Designing a minibinder against a histidine phosphatase family protein

The target, a histidine phosphatase family protein from Pseudomonadota: MHQLLLLRHAKAARDAPGQSDRDRPLAPRGRADAAALRQAMRALGLTPDLVLVSPALRTRQTLAALEPWEDTPLVDSLDPLYLADPPTLAAMLADVAETVRSVLVIGHNPGLHALARRLAETTPGEAARRLAEGFPTSALAEFAIPGPWRRPGSARLIRFLTPGDRAGAGE

The starting binder, 73 residues long: MDRRLSGWTPEELEAFAEAYIRLIRDIDRHHGPLPEWAYRRLVKDAIDDMLSEEEERALLKYFNRDMAERRAR

Predicted complex (target, then binder):
Amino acid sequence: MHQLLLLRHAKAARDAPGQSDRDRPLAPRGRADAAALRQAMRALGLTPDLVLVSPALRTRQTLAALEPWEDTPLVDSLDPLYLADPPTLAAMLADVAETVRSVLVIGHNPGLHALARRLAETTPGEAARRLAEGFPTSALAEFAIPGPWRRPGSARLIRFLTPGDRAGAGE
Amino acid sequence: MDRRLSGWTPEELEAFAEAYIRLIRDIDRHHGPLPEWAYRRLVKDAIDDMLSEEEERALLKYFNRDMAERRAR
């Protein structure tokens, strides 16, 4: 069984004149949310073997805030992950070596949210419903993947974490 | 002379908005129509990616039209 972690980057700065979208850094709130996510991931033992990260600054800074893990993952920064749609994301995942058991994808909406919703489609319960209703910055979705990466089968949503959960809001 | 390099082309913005609206319509189909507060949360999720007030205003036109169509049904 494989583990897939889908993470939307933390909150980025909006008002940076003369800056391309790719170069927008995390906002102070985004840095705080990423730090809280790191603590949650450590507490839950979420330790990827491979990170697939968009080349955008905000996704790379989100990764940096989660590092280090006890065992250092392989990290691939792949241009097609920048604002990738679901078919692109699925194709990248299908190419992951079968010896990799846990993958973290750090990407962007709406493609990331659309993929997460489809993977959660057959999972009953409140977490899947909350995921359908929003995938905010710093949201992390954990899936169990029963098949190989090239033929994943029906995924199951294990966990859906949002900043509200980490701030003690009880989500 | 440095032009503002931020923001998306009109084509990129349209593609982004269409992708978000397609996501929302897919959610509606599988889960039933979202309540208005949930729709507004998804709009907020989309707006968080905008660099400028002009881009935000342009994106909101797409969502406002879609919301009006949902209410008319």

The site has two parts. Binder helix 1 lies along a helical target surface that includes P110, H113, A114, R117 and A132. Binder helices 2 and 3 bring acidic side chains to the target's basic R8, K11 and R14. All structures and effects here are computed, and none is measured by experiment. Each round makes two swaps in the parent, the best binder so far.

1. The L34G, I47V variant is predicted to lose much of its affinity for the target. Binder L34, in a loop, only grazes target E133, and I47 in helix 2 only grazes target R14. The variant has no reliable placement, which such faint contacts do not explain. The parent stays.

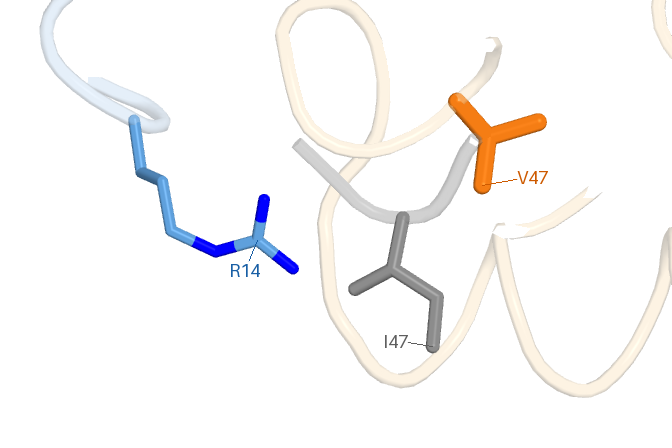
I47V beside target R14, with the old side chain gray, the new one orange and target residues blue. Here and below, any dashes link polar atoms that lie close in one sampled model; the text counts only contacts that most of the models share.

2. The predicted outcome of F16N with Y20F is a large loss of binding. In helix 1, both original rings rest on target P110, and Y20 hydrogen-bonds to target N109. Aromatic rings suit proline's flat surface; these swaps remove one ring and the tyrosine hydroxyl. No dependable pose remains, and either swap could be responsible.

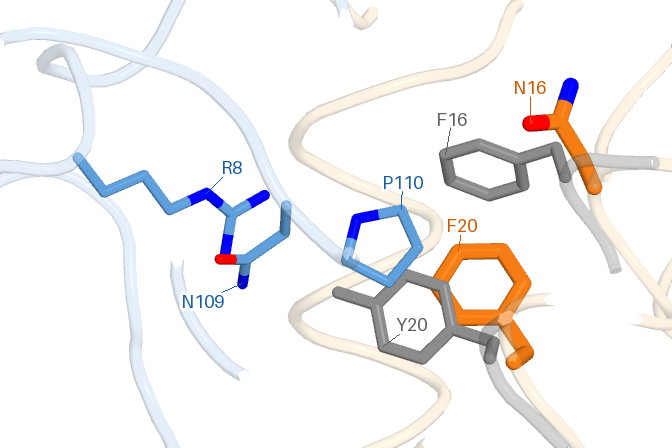
Y20F and F16N, laid onto the parent's pose, with target R8, N109 and P110.

3. From what the model says, A19V with M50R likely diminishes binding sharply. Binder A19 in helix 1 brushes target P110, and loop residue M50 brushes target R14. The variant's position is uncertain. Valine is a poorer helix former than alanine, and arginine adds positive charge near a basic patch, so both are suspects.

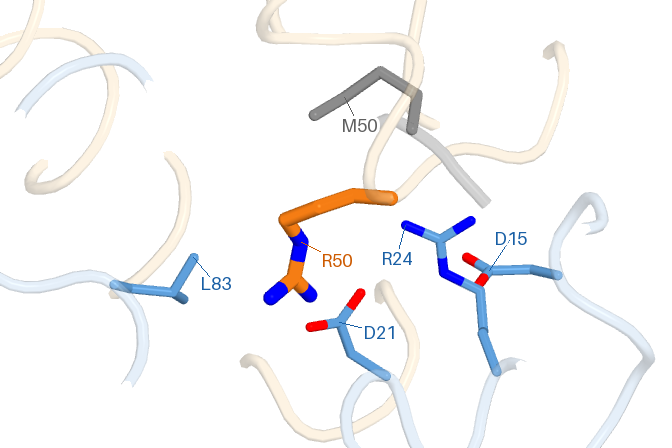
M50R with target D15, D21, R24 and L83.

4. The L5R, H30R variant is expected to bind far more weakly. Binder loop position 5 stays peripheral, near target G18. In helix 1, R30 turns the histidine's hydrogen bond with target E121 into a salt bridge but sits close to the like-charged target R118. Binder D26 switches from R117 to R118, while L23 loses target H113 and I27 loses A132. Repulsion and lost packing may outweigh the new bridge.

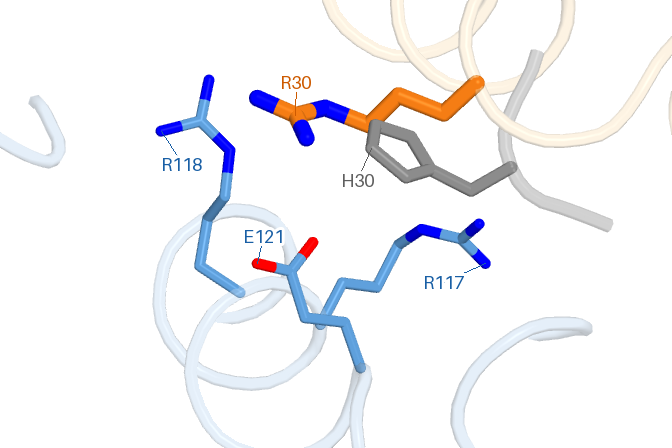
H30R with target R117, R118 and E121.

5. The modelled outcome of H30R with L34R is a loss of binding. Binder R30 again pairs with target E121, this time close to target R117, while R34 merely skims A132 and E133. Both H30R variants suggest that an acid flanked by arginines is an awkward partner for another positive charge. The parent is unchanged.

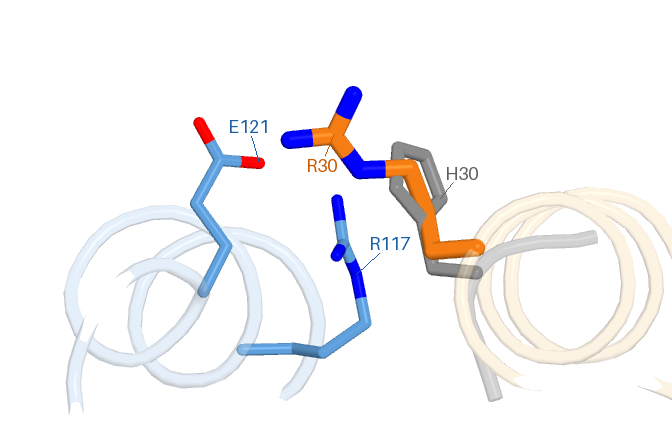
H30R with target R117 and E121.

6. By the model's account, L42T with D45H likely weakens binding greatly. Both sit in helix 2, where L42 lies against target E133, and D45 forms a salt bridge with target R8 and a hydrogen bond to the F135 backbone. Threonine offers less nonpolar surface, and histidine lacks the negative charge. The variant finds no trustworthy pose.

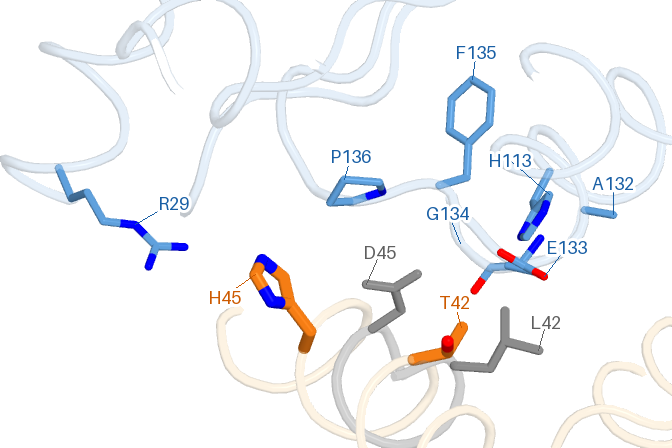
D45H and L42T, laid onto the parent's pose, with nearby target residues including H113, E133 and F135.

7. The L23E, L51Q variant is predicted to lose affinity. In helix 1, L23 covers target H113 and A114; E23 leaves H113 and meets P86, P110 and A114, nonpolar company for a carboxylate. Binder loop residue Q51 keeps target R24, drops D21 and gains a backbone hydrogen bond with D15. The binder's Y20 hydrogen bond and I27 contact with A132 disappear, and D26 again moves to R118, suggesting that helix 1 sits less well.

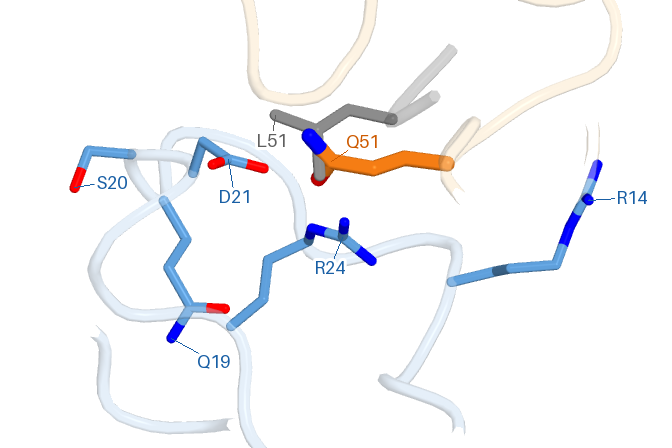
L51Q with target R14, Q19, S20, D21 and R24.

8. The computed outcome of W8T with F16S is a steep loss of binding. Binder W8, in the first loop, leans on target D21 and L83, and F16 on P110. Small polar side chains are unlikely to replace two broad aromatic faces, and no clear binding mode emerges.

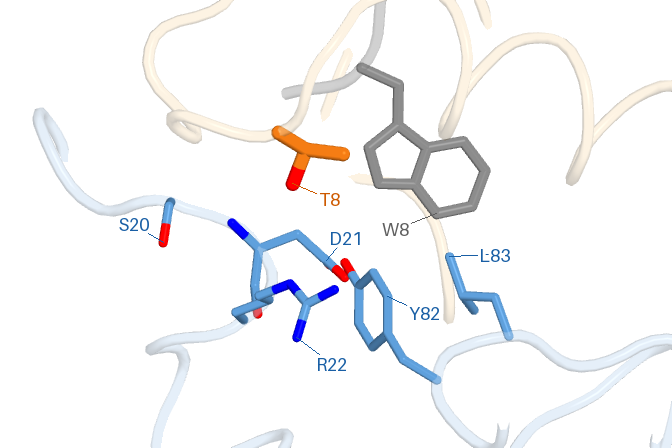
W8T, laid onto the parent's pose, with target S20, D21, R22, Y82 and L83.

9. From what the model says, A19M with Y20F likely diminishes binding severely. Methionine adds bulk where binder A19 just reaches target P110, and phenylalanine cannot supply the hydroxyl for a bond to target N109. The pose is unresolved, as in round 2, but Y20F has a companion swap both times. The starting design remains the parent.

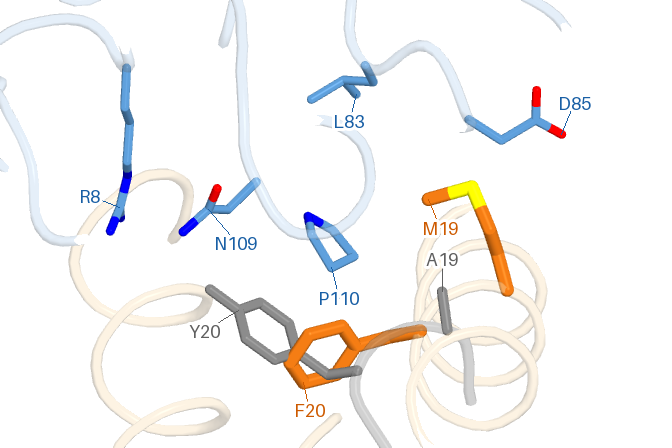
Y20F and A19M with target R8, L83, D85, N109 and P110.

10. The S6R, D49E variant is predicted to gain affinity. Binder loop position 6 gives up its contact with target Q19 and only skims S20 and D21. In helix 2, E49 keeps the aspartate's salt bridge to target R8 and backbone hydrogen bond to R24, and adds a bridge to R58 and a hydrogen bond to H9. One extra methylene plausibly carries the charge deeper into this basic pocket, though neither swap is tested alone. Both enter the new parent.

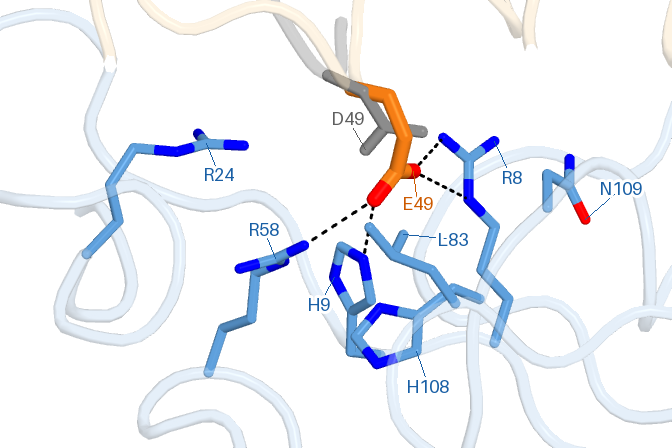
D49E with target R8, H9, R24, R58, L83, H108 and N109.

11. The expected outcome of L23M with M50F is a large loss of binding. Binder L23 fits against target H113 and A114, while M50 lightly touches R14 and R24. Both replacements are hydrophobic, yet the variant cannot be placed reliably. Shape may matter here, although the contacts do not settle it.

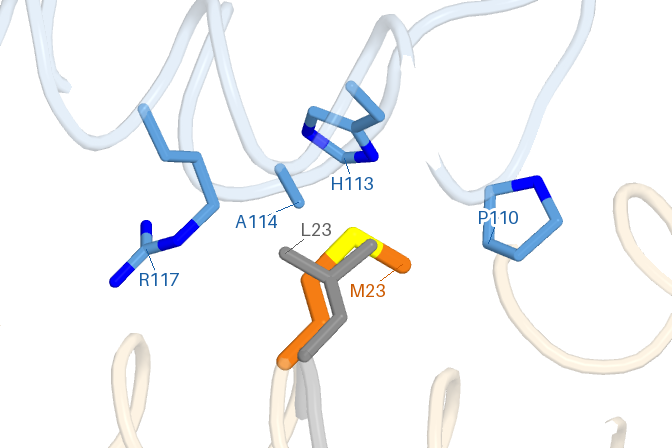
L23M with target P110, H113, A114 and R117.

12. In the model, L34N with L42Q likely cuts binding sharply. Binder L42 rests against target E133, which L34 only grazes. Trading both leucines for polar amides leaves no convincing pose, perhaps because they help hold the binder's own fold as well as the target.

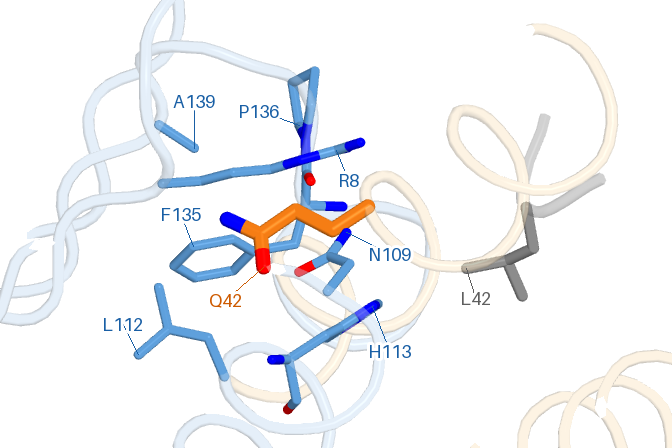
L42Q, laid onto the parent's pose, with nearby target residues including L112, H113 and F135.

13. The D26T, E49K variant is predicted to lose a great deal of affinity. The swaps remove the binder acids that pair with target R117 and with R8 and R58. The binder adopts another pose, with T26 against target L161 and K49 lacking a lasting partner. The basic pocket would probably repel lysine.

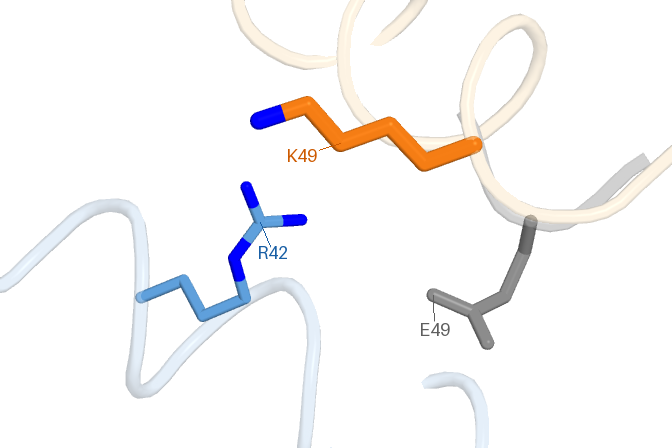
E49K with target R42, the parent laid onto the new pose.

14. The modelled outcome of E49Q with E56V is a major loss of binding. Glutamine keeps roughly the reach of binder E49 without its charge, and valine in helix 3 cannot replace E56's salt bridge to target R14. The pose becomes uncertain, consistent with charge pairing holding this end in place.

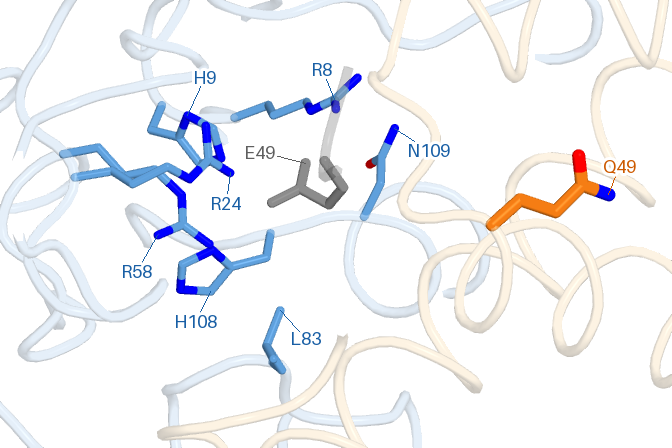
E49Q, laid onto the parent's pose, with target residues including R8, H9 and R58.

15. From what the model says, I27L with E49S likely diminishes binding. Binder I27 in helix 1 normally nestles against target R117 and A132. The variant settles differently, with L27 on target L44 and S49 just reaching Q39. Short, neutral serine presumably cannot hold the basic pocket. The parent from round 10 stays.

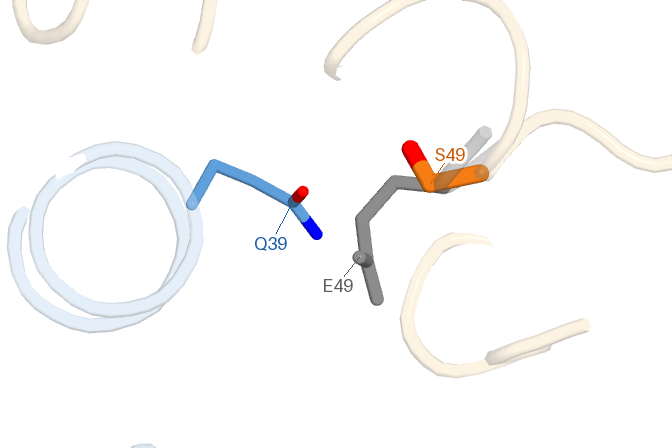
E49S with target Q39, the parent laid onto the new pose.

16. The H31Y, R40L variant is expected to gain affinity. In helix 1, Y31 keeps the histidine's contact with target A132 and also reaches R129, whose long side chain can support an aromatic ring. Position 40 in binder helix 2 has no persistent target contact before or after, but leucine could help through the fold or by removing positive charge. The credit cannot be divided, and both swaps carry forward.

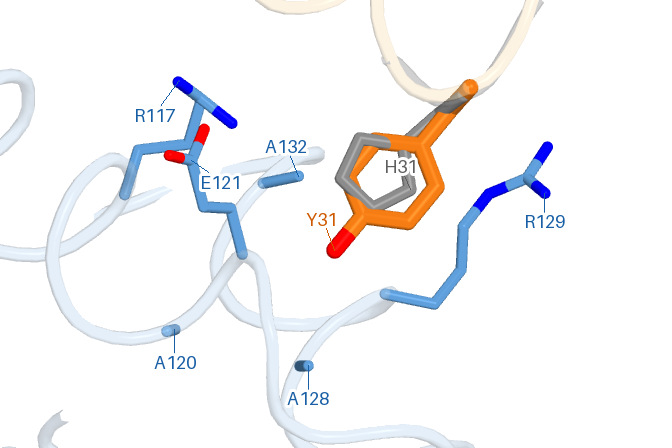
H31Y with target R117, A120, E121, A128, R129 and A132.

17. The predicted outcome of A38G with E53D is a large loss of binding. Binder A38 in helix 2 touches target E133, and E53 in helix 3 brushes R14 and D15. No reliable pose is found. These modest contacts explain little, but both replacements are poorer helix formers.

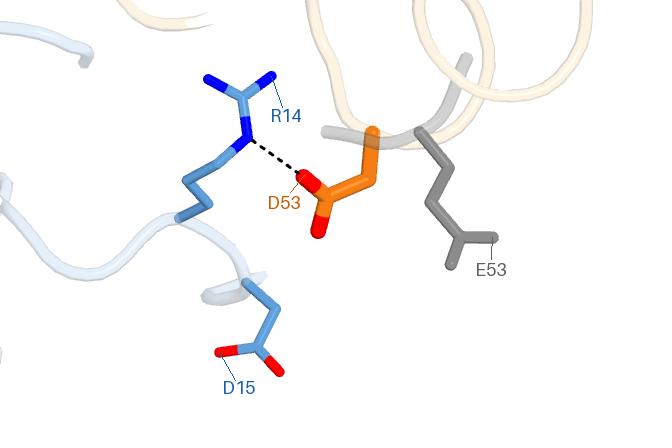
E53D with target R14 and D15.

18. By the model's account, Y20V with A38L likely weakens binding greatly. Binder V20 still touches target P110 but loses N109, and L38 meets E133 as alanine did. Binder L42 loses E133, while D45 trades the F135 backbone for N109 and regains a salt bridge to R8. The lost ring or the added bulk may unsettle helix 2. The parent stays.

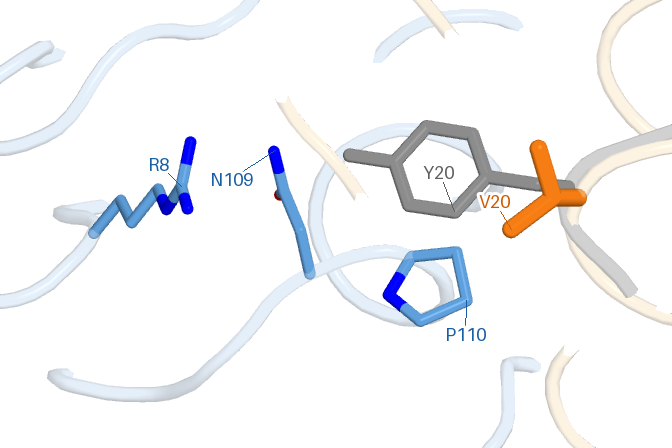
Y20V with target R8, N109 and P110.

The best design overall comes from round 16 and carries S6R, H31Y, R40L and D49E. It is predicted to bind better than the start, with a confidently modelled interface.

Its sequence: MDRRLRGWTPEELEAFAEAYIRLIRDIDRHYGPLPEWAYLRLVKDAIDEMLSEEEERALLKYFNRDMAERRAR

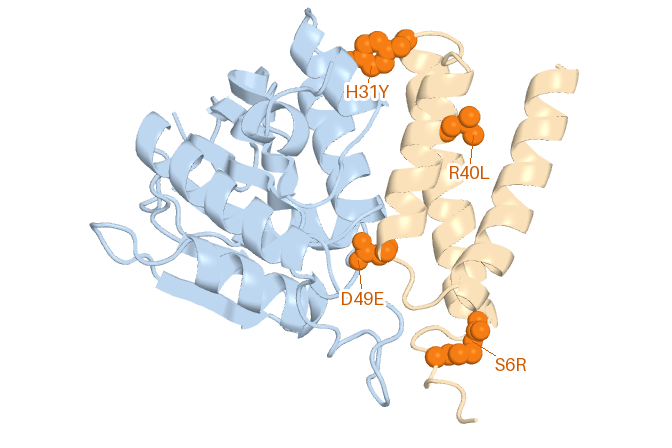
The final complex, with the target pale blue, the binder pale orange and side chains that differ from the start as orange spheres.

The predictions favor a binder that meets this target's basic residues with acids. Glutamate at binder position 49 reaches target R8, R58, H9 and H108, while binder D26, D48 and E56 pair with R117, K11 and R14. Binder D45 hydrogen-bonds to R8 and the F135 backbone.

They also favor aromatic and nonpolar side chains alongside these charges: binder W8 on target L83, F16 and Y20 on P110 with a hydrogen bond from Y20 to N109, L23 on H113 and A114, I27 and Y31 around A132, and W37, A38 and L42 against E133.

The changes to avoid appear to be removing the acid at binder position 49, placing arginine at 30 or 50, shrinking the aromatics at 8, 16 and 20, and making L23 or L42 polar. Because every swap comes paired with another, each preference remains an inference.